# Fitting a helical minibinder to DivK

A methionine lies on an exposed helix of the bacterial polar-differentiation response regulator DivK, with a leucine to one side, a cluster of positively charged residues to the other, and a proline-bearing loop nearby. A 63-residue minibinder lays two helices across this site.

Target sequence: MAVKILIVEDNELNLDMLSRRLQRKGYEVSSAVDGEKGVIMARDEHPDLILMDLSLPVLDGYGATRQLKSDPKTQSIPIIALTAHAMVGDREKAVAAGCDEYEVKPIDLPRLLEKIERLVKKPAE

Starting binder sequence: SNYLKGFKEEQRKEARKFIRPLVIIAEALIDMHEAVKNSDSELARELLRMVQIIIEILDELED

Every structure and outcome here is a computed prediction, with nothing measured in a laboratory. Each trial mutates the working design, the best binder so far, and is compared with it.

## Around the target's Leu13 and Met17

What happens on changing binder isoleucine 30 to tyrosine? Ile30, on the first helix, rests against target Leu13 and Asn14. The variant ranks far worse and cannot be placed reliably on the target. The large ring probably does not fit the space that isoleucine fills, and Ile30 stays.

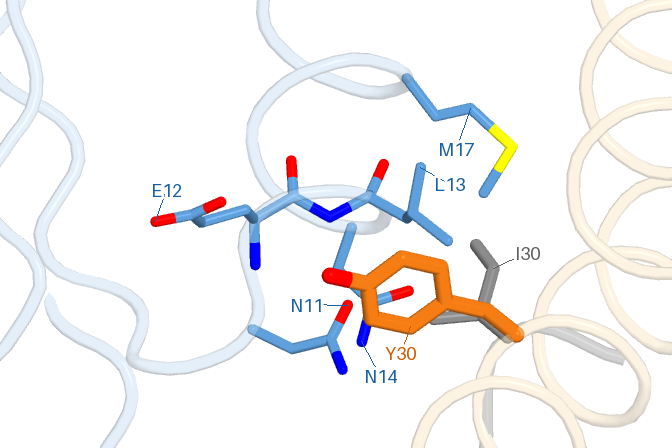
Isoleucine 30 to tyrosine, overlaid on the earlier design's pose, with the old side chain gray, the new one orange, and target Asn11, Glu12, Leu13, Asn14 and Met17 blue. The close-ups each come from a single predicted structure, whose polar contacts are dashed; the text counts only contacts that most of the models share.

How does binder isoleucine 55 to glutamate fare? Ile55, on the second helix, lies against target Met17 and Arg20. The mutation is predicted to be harmless, though it is not adopted. Glutamate still touches both residues and forms a salt bridge with the arginine, which may offset the loss of hydrophobic surface.

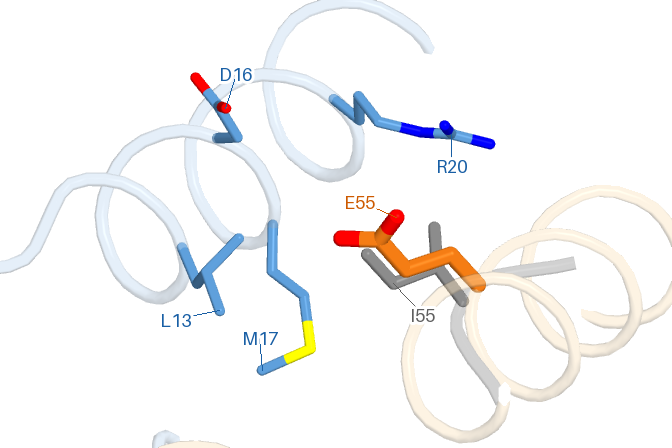
Isoleucine 55 to glutamate, beside target Leu13, Asp16, Met17 and Arg20.

What does binder leucine 58 to phenylalanine do? Leu58, a turn further along, only grazes target Met17. The variant is predicted to bind worse, so leucine remains. With no dependable model of the complex, the cause is uncertain, but a rigid ring may need more room than is available.

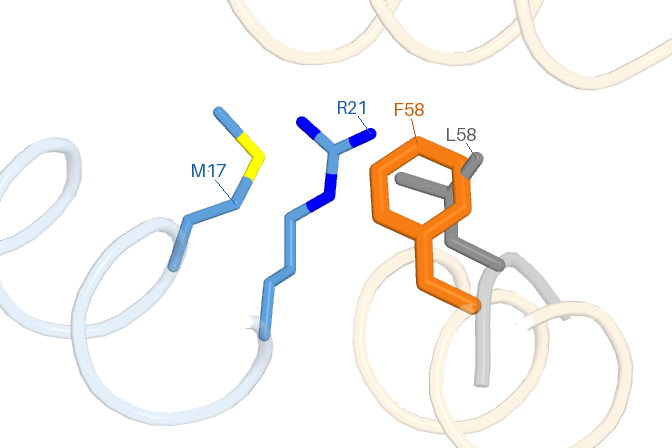
Leucine 58 to phenylalanine, near target Met17 and Arg21.

What follows from changing binder glutamine 52 to tyrosine? Gln52, on the second helix, has no lasting contact with the target. Predicted binding is improved, and Tyr52 enters the working design. It lies against target Leu13 and Asp16 and hydrogen-bonds to the aspartate. A ring tipped with a hydroxyl seems to suit this partly greasy, partly polar patch, even though binder Asp59 loses its salt bridge to target Arg24.

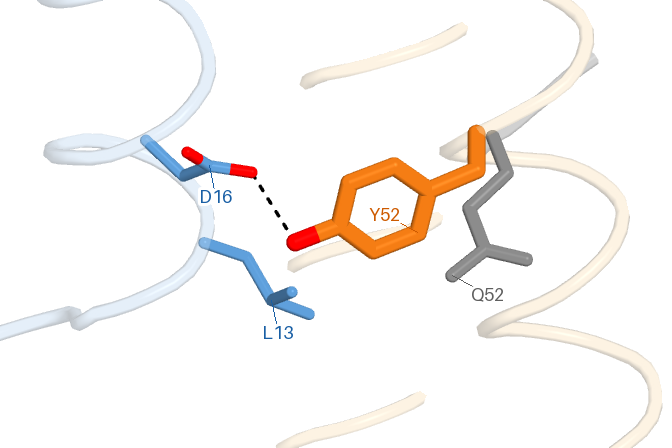
Glutamine 52 to tyrosine, with target Leu13 and Asp16.

## Along the target's basic patch

What is the effect of binder isoleucine 55 to aspartate? Ile55 still covers target Met17 and Arg20. The mutation is predicted to be harmful and is dropped. Aspartate pairs with target Arg20 but gives up the packing, while binder Tyr52 parts from target Asp16 and binder Asp59 loses its bridge to that arginine. Being shorter than glutamate, aspartate probably cannot supply charge and packing together.

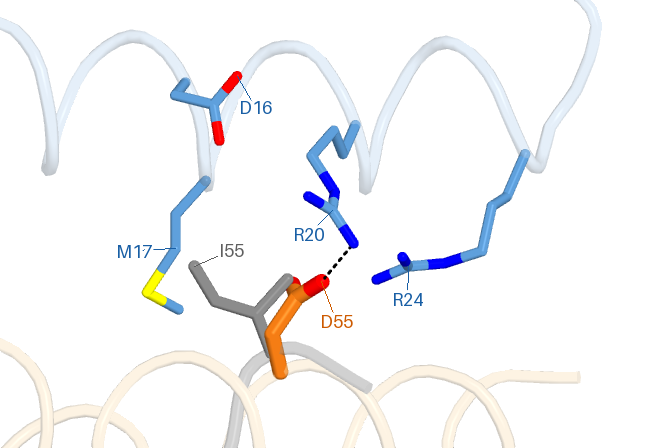
Isoleucine 55 to aspartate, among target Asp16, Met17, Arg20 and Arg24.

How does the design respond to changing its glutamate 62 to arginine? Glu62, at the end of the second helix, makes a salt bridge with target Arg21 and a backbone hydrogen bond with target Lys25. The variant ranks worse, and Glu62 stays. The hydrogen bond survives, but the bridge passes to binder Asp63. A positive side chain is probably unwelcome among these basic residues.

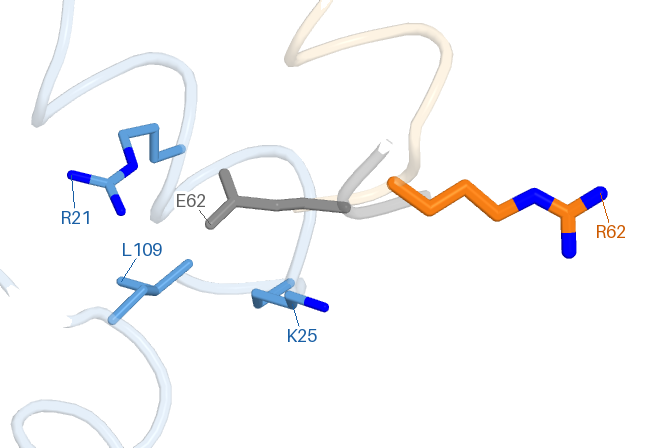
Glutamate 62 to arginine, near target Arg21, Lys25 and Leu109.

What comes of shortening binder glutamate 56 to aspartate? Glu56, on the second helix, just brushes target Arg20. Predicted binding is essentially unchanged, and glutamate is retained. Asp56 forms a salt bridge with that arginine, while binder Asp59 loses its backbone hydrogen bond with target Arg24, so gain and loss may cancel.

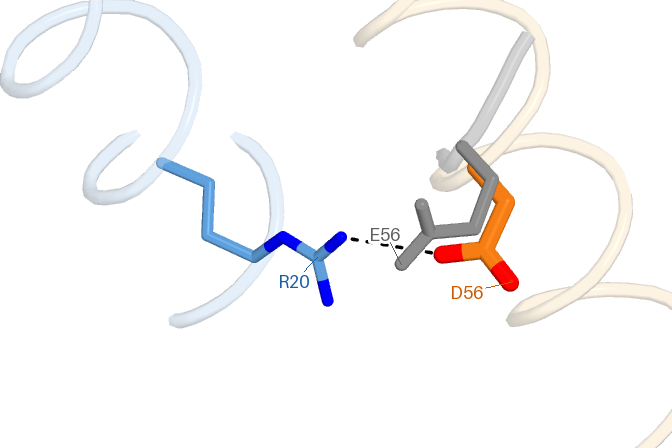
Glutamate 56 to aspartate, opposite target Arg20.

## The loop at the target's Pro106

What happens on changing binder arginine 20 to phenylalanine? This first-helix arginine touches target Pro106 in the starting model but has no consistent partner in the working design. The mutation is predicted to be advantageous and is carried forward. The ring spreads over target Pro106, Ile107 and Asp108, suggesting that the loop suits a nonpolar neighbor. Elsewhere, binder Tyr52 loses its packing against target Asp16 but keeps the hydrogen bond.

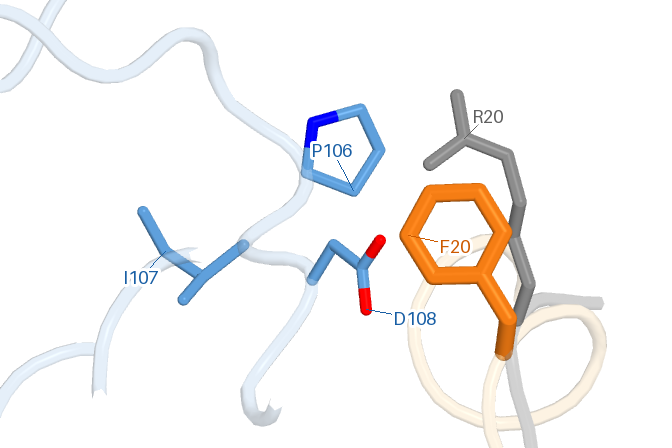
Binder arginine 20 to phenylalanine, beside target Pro106, Ile107 and Asp108.

## The binder's second helix and tail

How does binder aspartate 59 to leucine fare? In the current model, Asp59 forms salt bridges with target Arg20 and Arg24, and also meets the latter through packing and a backbone hydrogen bond. Predicted binding is greatly reduced, and Asp59 stays. No trustworthy arrangement of the complex emerges. Losing the charge pairing may matter in this particular design, but there are no new contacts from which to judge.

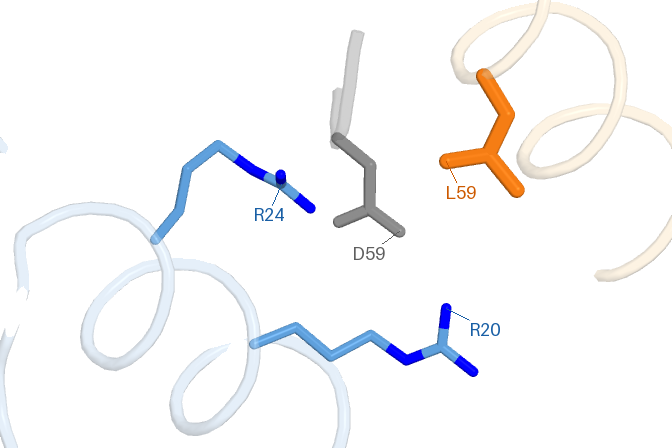
Aspartate 59 to leucine, overlaid on the earlier design's pose, with target Arg20 and Arg24.

What does binder leucine 58 to tyrosine do? Leu58 now sits against target Met17. The mutation is predicted to be severely damaging and is discarded. As with phenylalanine, the binder's placement becomes uncertain, and the two results together suggest that aromatic rings are too bulky here.

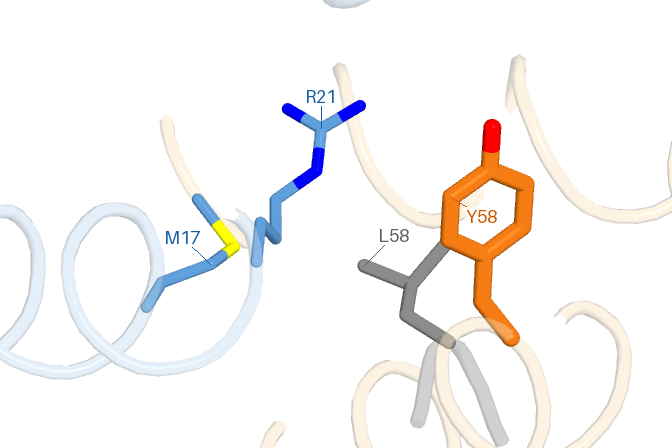
Leucine 58 to tyrosine, overlaid on the earlier design's pose, with target Met17 and Arg21.

What follows from changing binder tyrosine 52 to glutamate? Tyr52 leans on target Leu13 and hydrogen-bonds to target Asp16. The variant is predicted to bind worse, so tyrosine remains. Glu52 bridges to target Arg20, but binder Glu56 loses the bridge it has by now formed there. The new carboxylate also sits close to Asp16, so repulsion and lost ring packing probably both contribute.

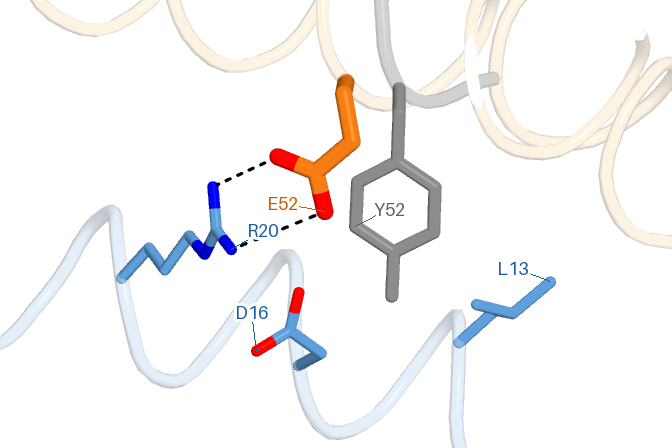
Tyrosine 52 to glutamate, among target Leu13, Asp16 and Arg20.

What is the effect of binder aspartate 63 to serine? Asp63, at the tip of the chain, forms a salt bridge with target Arg24. The mutation is predicted to be tolerated but is not kept. Serine still touches the arginine, and an exposed charge pair at a flexible chain end may be worth little.

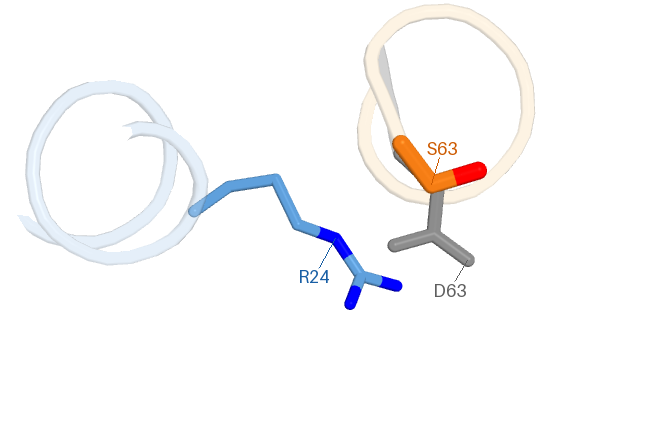
Aspartate 63 to serine, next to target Arg24.

How does the design respond to changing its leucine 48 to arginine? Leu48, early in the second helix, contacts target Leu13. The mutation is predicted to be helpful, and Arg48 joins the working design. It preserves the Leu13 contact and adds a salt bridge to target Glu12, while binder Tyr52 settles back against target Asp16. Arginine plausibly works by combining a long nonpolar stem with a charged tip.

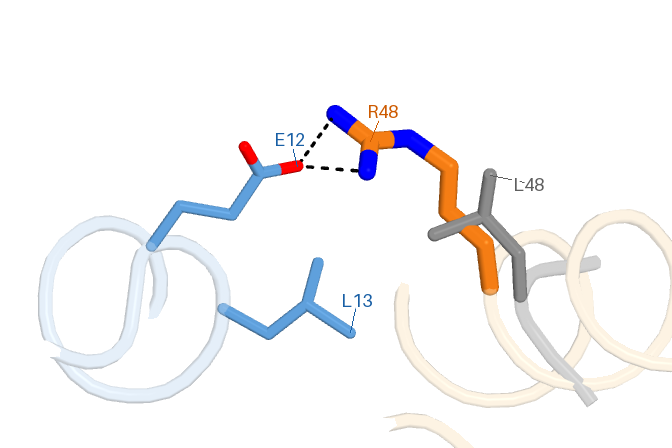
Leucine 48 to arginine, with target Glu12 and Leu13.

## Where the first helix meets the loop

What comes of changing binder isoleucine 24 to serine? Ile24 rests on target Pro106. The variant ranks about the same, and isoleucine is retained. The small serine hardly reaches the proline, which suggests that this contact contributes little while neighboring binder residues cover the loop.

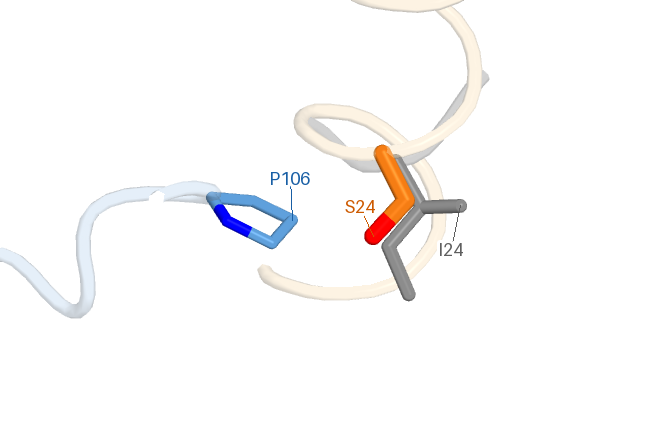
Isoleucine 24 to serine, beside target Pro106.

What does binder phenylalanine 20 to leucine do? Phe20 currently lies over target Pro106 and Asp108. Predicted binding is about unchanged, so Phe20 stays. Leucine keeps only the Asp108 contact, implying that a nonpolar side chain can serve here without being aromatic.

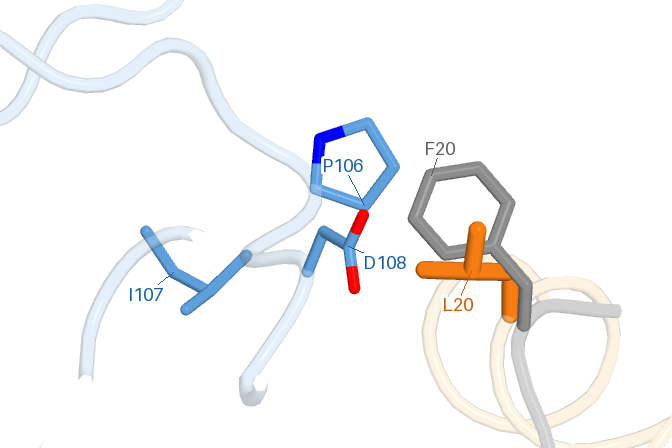
Phenylalanine 20 to leucine, near target Pro106, Ile107 and Asp108.

## Across both binder helices

How does binder aspartate 59 to leucine fare in the present working design? Asp59 now lies against target Arg20 and Arg24, with a salt bridge only to the former. This time the variant ranks better, and Leu59 is adopted. Leucine nestles among target Arg20, Arg21 and Arg24, probably using their nonpolar stems, and binder Tyr52 gains contact with target Arg20. The only sequence difference from the earlier attempt is binder Arg48, which may anchor the helix enough to make the aspartate dispensable, though the contacts do not fully explain the reversal.

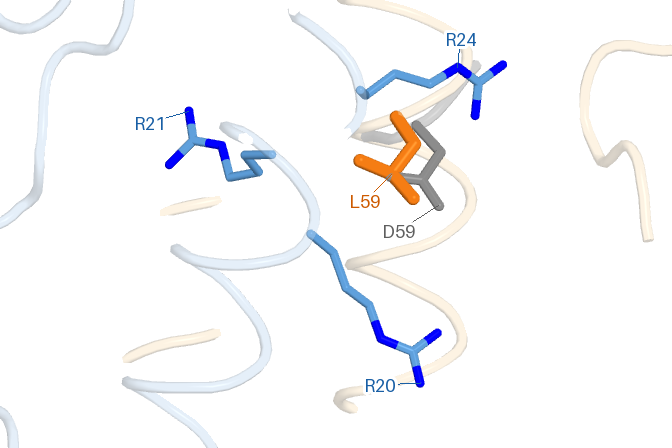
Aspartate 59 to leucine, among target Arg20, Arg21 and Arg24.

What happens when binder lysine 8 to serine, phenylalanine 20 to methionine and glutamate 27 to isoleucine are combined? Lys8, in a loop, has no regular target partner. On the first helix, Phe20 touches target Pro106 and Asp108, and Glu27 touches the same proline. The variant is predicted to bind better, and all three mutations are kept. Ser8 remains without steady contact, Met20 reaches target Ile107 as well as Pro106 and Asp108, and Ile27 rests on the proline. A closer nonpolar fit to the loop is a plausible reason, but no single mutation can be credited.

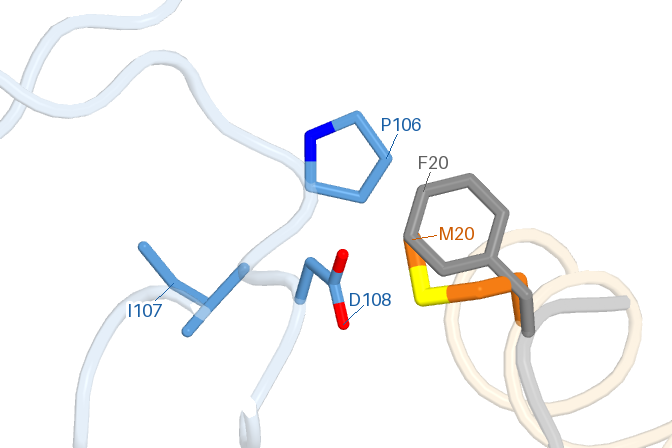
Phenylalanine 20 to methionine, with target Pro106, Ile107 and Asp108.

## The whole interface

This last variant is the best of the series and ranks far better than the start, from which it differs by Ser8, Met20, Ile27, Arg48, Tyr52 and Leu59.

Final binder sequence: SNYLKGFSEEQRKEARKFIMPLVIIAIALIDMHEAVKNSDSELARELRRMVYIIIEILLELED

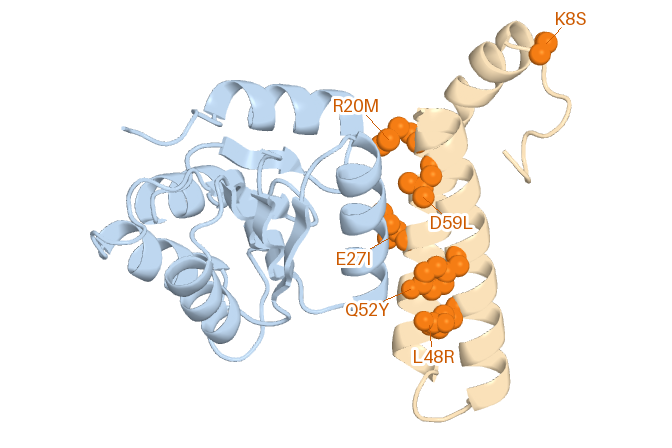
The whole final complex, with the target pale blue, the binder pale orange and the side chains that differ from the start as orange spheres.

The predictions favor aliphatic side chains at binder positions 30, 55 and 58, over target Leu13 and Met17. They argue against tyrosine at 30, aromatic rings at 58 and aspartate at 55, where the longer glutamate is tolerated. Beside this core, they favor tyrosine at binder position 52 and disfavor glutamate so close to target Asp16. Arginine is preferred to leucine at binder position 48, although its bridge to target Glu12 is absent from the final model.

Over the target's Pro106 loop, the predictions favor a sizable nonpolar residue at binder position 20. Isoleucine at 27 belongs to the best combination, and position 24 is forgiving.

At the target's basic patch, they favor keeping binder Glu62 and avoiding a positive charge there, while the charge at binder position 63 appears optional. Leucine at binder position 59 is favored only in the design that already has Arg48, so it is best treated as a choice that depends on the rest of the interface.